Student: The target is a cyanobacterial ferrous iron transporter FeoA-like domain-containing protein: MFDSLTVSGSSLRLLKVGERGVIARIKGTNSTVTEQLTRLGLSPGTSITLEQRFPRFVVRTGKGPLALTQSMIQSIYVRISTL

The starting minibinder is: MKEILERILGKVAEAVLETNGRFSEGYLLVGGYEAQFTNKDGIVTINVFDDNAPTEEPLEVLEIPLEELNEEFLEKYLEYAKLPVEEVEIYLEN

Here is the predicted structure of the unmutated complex.
Amino acid sequence: MFDSLTVSGSSLRLLKVGERGVIARIKGTNSTVTEQLTRLGLSPGTSITLEQRFPRFVVRTGKGPLALTQSMIQSIYVRISTL
Amino acid sequence: MKEILERILGKVAEAVLETNGRFSEGYLLVGGYEAQFTNKDGIVTINVFDDNAPTEEPLEVLEIPLEELNEEFLEKYLEYAKLPVEEVEIYLEN
Repeated sequence: MFDSLTVSGSSLRLLKVGERGVIARIKGTNSTVTEQLTRLGLSPGTSITLEQRFPRFVVRTGKGPLALTQSMIQSIYVRISTL
Repeated sequence: MKEILERILGKVAEAVLETNGRFSEGYLLVGGYEAQFTNKDGIVTINVFDDNAPTEEPLEVLEIPLEELNEEFLEKYLEYAKLPVEEVEIYLEN
């Protein structure tokens, strides 16, 4: 019954452990966060899988697991893969 | 850091009372720090991180029985609980 909301994606915070998403948008309100995301290789089009929510979000990318700060999570929007 | 921890404790106690202890997890941002907290098996666990450093290891870990985060506890931290935080979100039990 759940409908996807928008083309721009959903907040990364809504991703459940084990779900995969593709980064659709990064909200660039903080240059420090944007630089951190660039260094970690996180950009629109990057595929991620959530491995852990607590004590901190850990996502898996092609380069392995990465911990994310709350400020990073707030900046990332993903299109959740239902397949 | 001492003041940040007191602000975190006050806000967590406030969240416990407002949700009647029925939250599963939450977080807050204050003063460049983030607190990630969970409520599991009657224990509230709080992990504190530097919001500017994406590390897996917390700076502090606090474990407090849920029953201790009551009105008396909040009264002790009330002056800190009233201070604004940058963000707080609480997720209810499913």

How does it sit?

Tutor: All structures and binding outcomes here are computed rather than measured. The binder's strands cover the target's R53 to R56 loop and reach its helical R13 and Q70. Binder E25 and E34 form salt bridges with target R53 and R56, respectively, while a binder loop, D51 to E56, adds hydrogen bonds and nonpolar contacts.

Student: What does the first step, A53E/E56L in that binder loop, do?

Tutor: It gives a better predicted binder, which becomes the running best. Position 53 keeps its backbone hydrogen bond to target R56. Position 56 trades contact with target V58 for A67, and leucine plausibly suits that nonpolar patch better than glutamate, though neither replacement is tested alone.

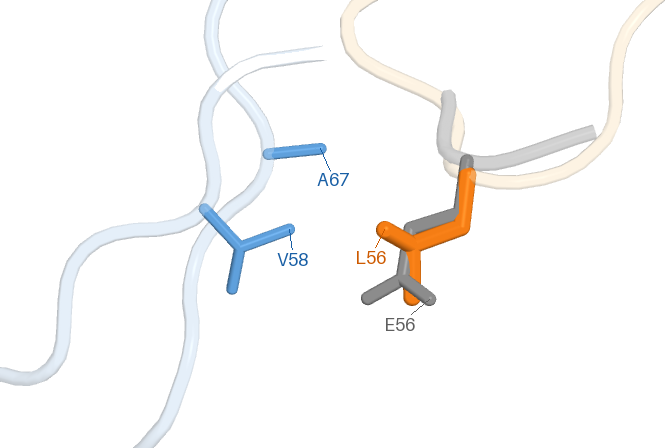
E56L beside target V58 and A67, with the old side chain gray, the new one orange and target residues blue. Throughout, dashed lines are the polar contacts of just the one model drawn; the text goes by what most predictions agree on, which may be fewer bonds.

Student: And E34W/F49S/P54A?

Tutor: A far poorer predicted binder, with no reliable placement on the target. It removes the acid pairing with target R56, the ring against P55 and R56, and the proline against T69 and M72. Any of these losses could matter.

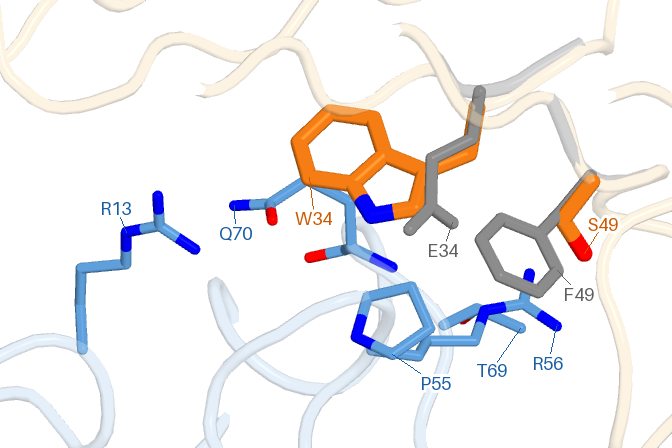
E34W/F49S laid onto the earlier pose, near target R13, P55, R56 and Q70.

Student: What about E34D/T38M/Y91I, in the strands?

Tutor: This is a better predicted binder, and all three carry forward. The shorter D34 keeps the salt bridge to target R56 and the hydrogen bond to Q70's backbone. M38, like threonine, meets target F54, while I91 gives up target R13 and only grazes R53. These contacts offer no clear reason for the gain.

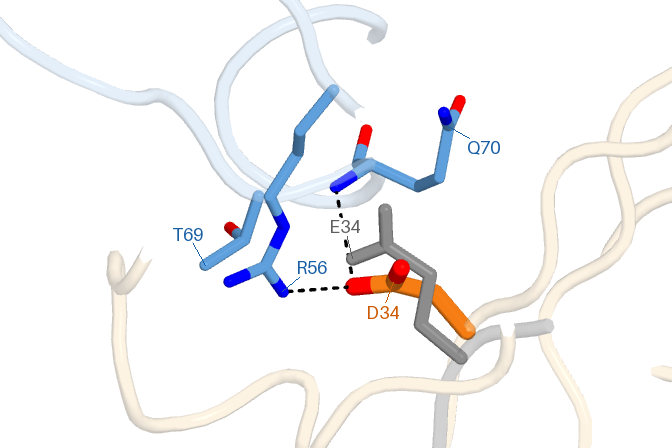
E34D with target R56, T69 and Q70.

Student: E89F alone, in the fifth strand?

Tutor: Predicted binding is about the same, so E89 stays. Phenylalanine loses the salt bridge to target R13 but rests against R13 and L14, perhaps an even trade.

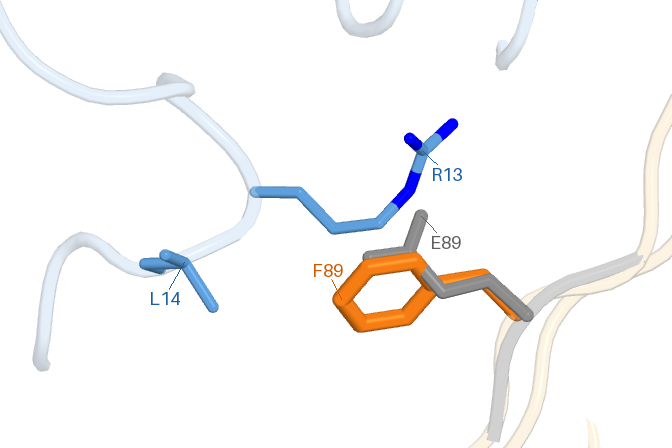
E89F beside target R13 and L14.

Student: How does Q36S fare, in the binder's second strand?

Tutor: It makes a better predicted binder and is kept. Glutamine hydrogen-bonds to the backbone of target R53; serine bonds to that of P55 instead, still touching F54. A small side chain may let this target loop settle more comfortably.

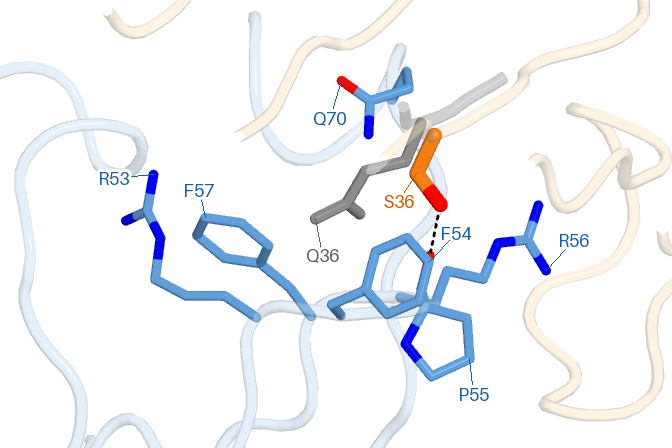
Q36S with target R53 to F57 and Q70.

Student: What comes of F49I/N52I/L56Y?

Tutor: The result is a far poorer predicted binder, whose position on the target is uncertain. In the running best, F49 lies against target P55 and R56, N52's backbone bonds to target Q36, and L56 meets target V58 and A67. Losing the F49 ring may contribute, but the three effects cannot be separated.

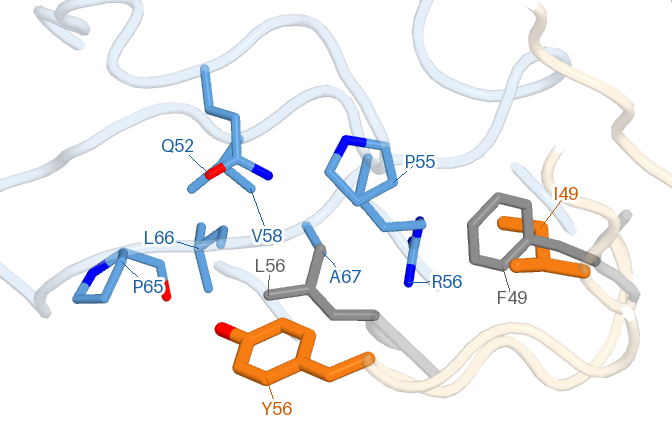
L56Y and F49I near target P55, R56, V58 and A67.

Student: And E25A/L29S, in the first strand?

Tutor: The pair gives a poorer predicted binder than the running best. Alanine touches target F54 but cannot keep the salt bridge to R53. Position 29 makes only marginal contact either way, so I suspect the lost charge.

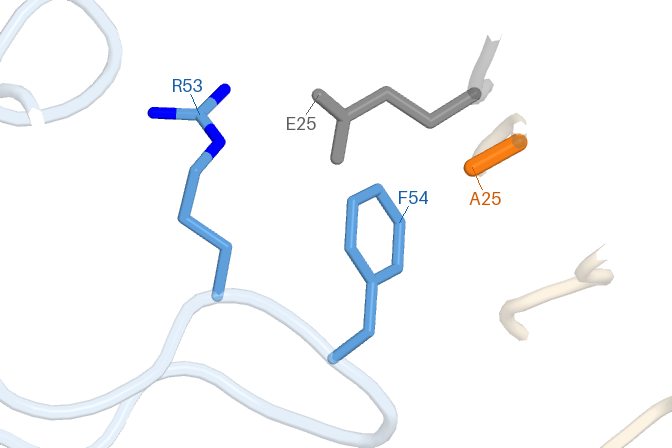
E25A beside target R53 and F54.

Student: What happens with T45N/F49N, in the third strand?

Tutor: That variant is a poorer predicted binder. Position 45 still meets target F54, but N49 touches only target R56, where phenylalanine also covers P55. Aromatic rings sit well against proline, so that loss is a likely cause.

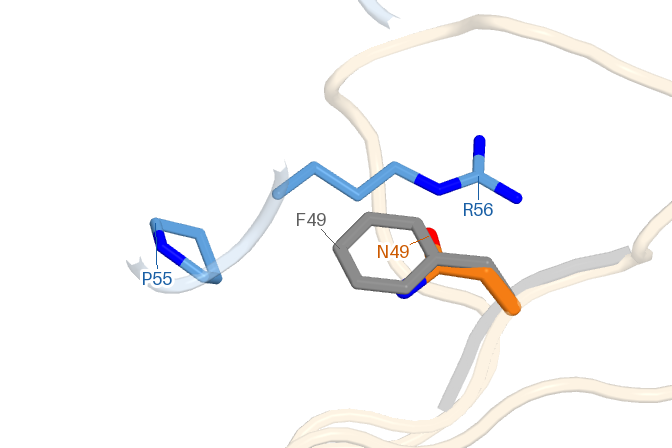
F49N with target P55 and R56.

Student: How about D51S/P54S, in the binder loop?

Tutor: It yields a poorer predicted binder. D51 hydrogen-bonds to target S71 and to the backbone of Q70 and S71, at the start of a helix, where aspartate is often favorable. Serine loses those bonds. S54 gains one to the backbone of target A67, but gives up proline's contact with M72.

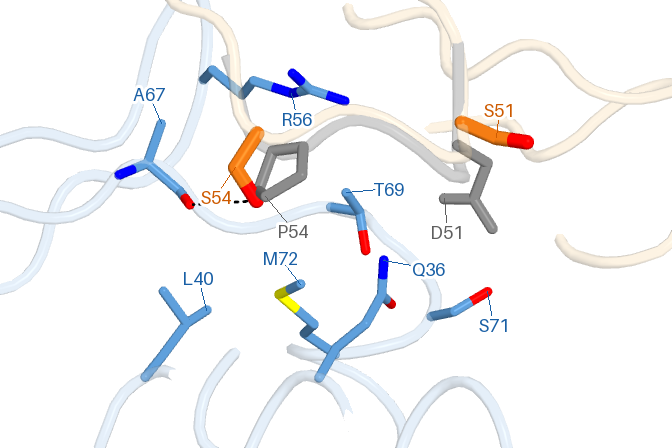
P54S and D51S near target A67, T69, S71 and M72.

Student: What does Y27F/S36W do?

Tutor: This step makes a far poorer predicted binder. F27 exchanges target F57 for R13 while keeping Q70. W36 spreads over target R53, F54, P55, F57 and Q70, but loses serine's hydrogen bond to the P55 backbone. Touching more residues need not mean fitting better, and tryptophan may be too bulky here.

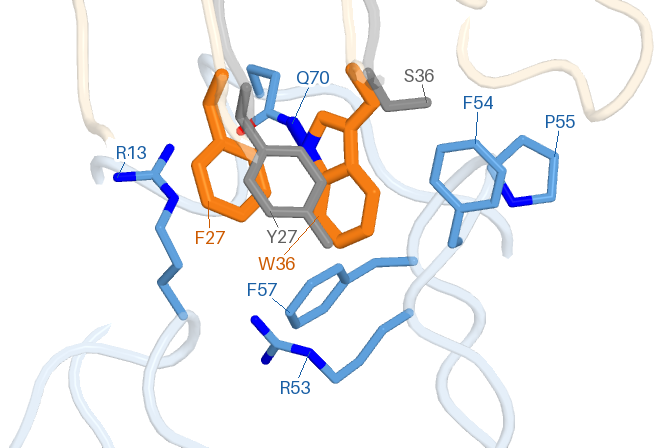
S36W and Y27F among target R13, R53, F54, P55, F57 and Q70.

Student: And D51E/L56K?

Tutor: Compared with the running best, it is a far poorer predicted binder. E51 keeps the charge yet loses the hydrogen bonds to target Q70 and S71, suggesting that length matters. K56 retains target V58, loses A67, and brings a charge to a nonpolar patch.

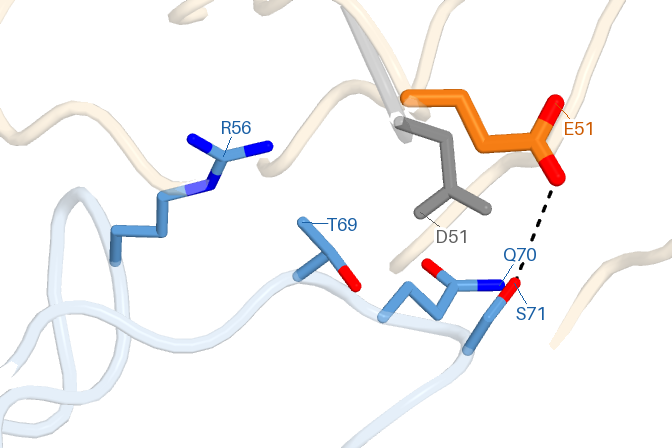
D51E with target R56, T69, Q70 and S71.

Student: What about E89F/I91Y, in the fifth strand?

Tutor: Together they make a better predicted binder, the new running best. F89 gives up the salt bridge but stays against target R13. The restored Y91 hydrogen-bonds to R13's backbone and leans on target R53, which binder E25 and Y27 now also lie against. Since E89F alone is about neutral in an earlier design, tyrosine probably drives the gain, alone or with its neighbor.

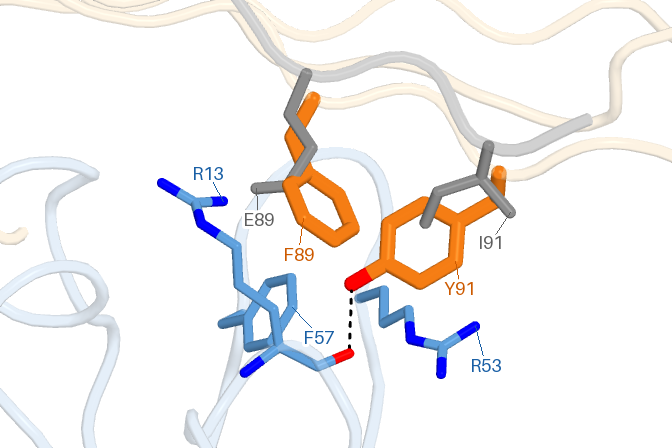
I91Y and E89F beside target R13, R53 and F57.

Student: How does D34E/N47Y turn out?

Tutor: It is a poorer predicted binder. E34 makes the same contacts as aspartate, and Y47 adds target F54 to P55. Meanwhile, binder E25 and Y27 lose their close fit against target R53 and touch F54 instead, a rearrangement that may be the cost.

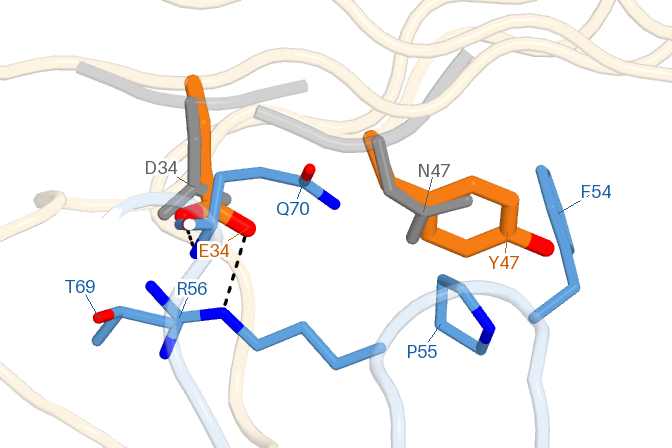
D34E and N47Y with target F54, P55, R56 and Q70.

Student: And S36N by itself?

Tutor: That single replacement produces a far poorer predicted binder. Asparagine keeps serine's contacts and even adds a hydrogen bond to target Q70. However, binder Y27 leaves target R53 for R13, and E25 sits less snugly on R53. A little extra bulk seems to disturb the neighbors.

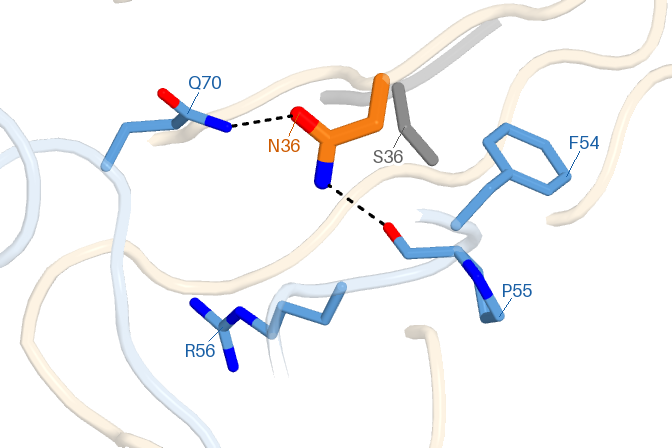
S36N near target F54, P55, R56 and Q70.

Student: What does T45L/D51L give?

Tutor: A poorer predicted binder. L45 still meets target F54, but L51 only brushes the target, losing the hydrogen bonds to T69, Q70 and S71. Every replacement of D51 loses the bonds to Q70 and S71, which points to aspartate's importance, though none is tested alone.

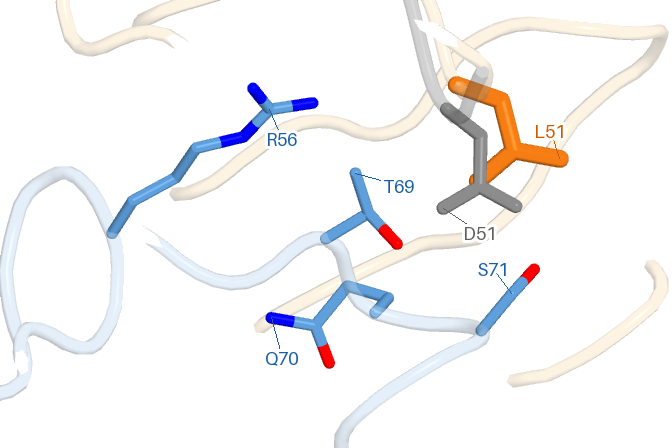
D51L beside target R56, T69, Q70 and S71.

Student: And E25D/L29Q/D34S?

Tutor: The combination is a poorer predicted binder. D25 keeps the salt bridge to target R53, and Q29 gains hydrogen bonds to target S71 and Q74. But S34 loses both the salt bridge to target R56 and the bond to Q70's backbone, which probably outweighs those gains.

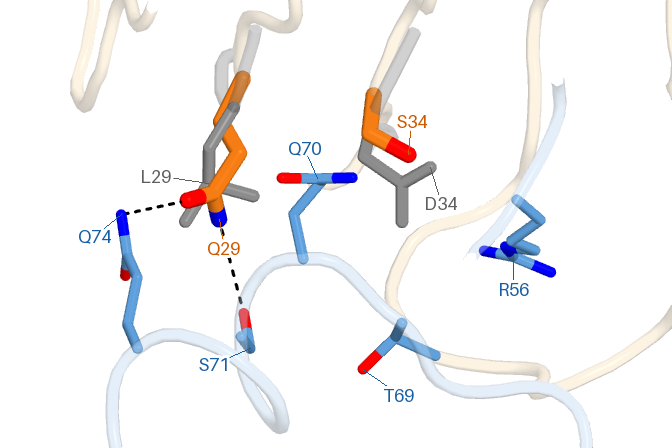
L29Q and D34S with target R56, Q70, S71 and Q74.

Student: Which design ranks highest overall?

Tutor: The one carrying E34D/Q36S/T38M/A53E/E56L/E89F, a far better predicted binder than the start, with a confidently modelled interface. Its sequence is: MKEILERILGKVAEAVLETNGRFSEGYLLVGGYDASFMNKDGIVTINVFDDNEPTLEPLEVLEIPLEELNEEFLEKYLEYAKLPVEEVFIYLEN

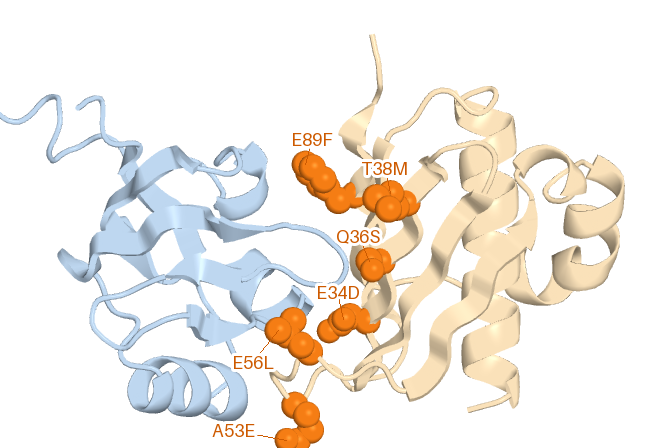
The final complex, with the target pale blue, the binder pale orange and side chains that differ from the start as orange spheres.

Student: So what does this target want from a binder?

Tutor: The predictions favor acids at binder positions 25 and 34, facing target R53 and R56, and aspartate at 51 against target Q70 and S71. They favor a small serine at 36 and phenylalanine at 49 beside target P55, with proline at 54 on target M72 and leucine at 56 on target V58 and A67. Tyrosines at 27 and 91 flank target R53.

They disfavor larger side chains at 36, charge at 56, and losing D51, the ring at 49 or either acid. Position 36 has the clearest support, from single replacements; the other preferences are inferred from combinations.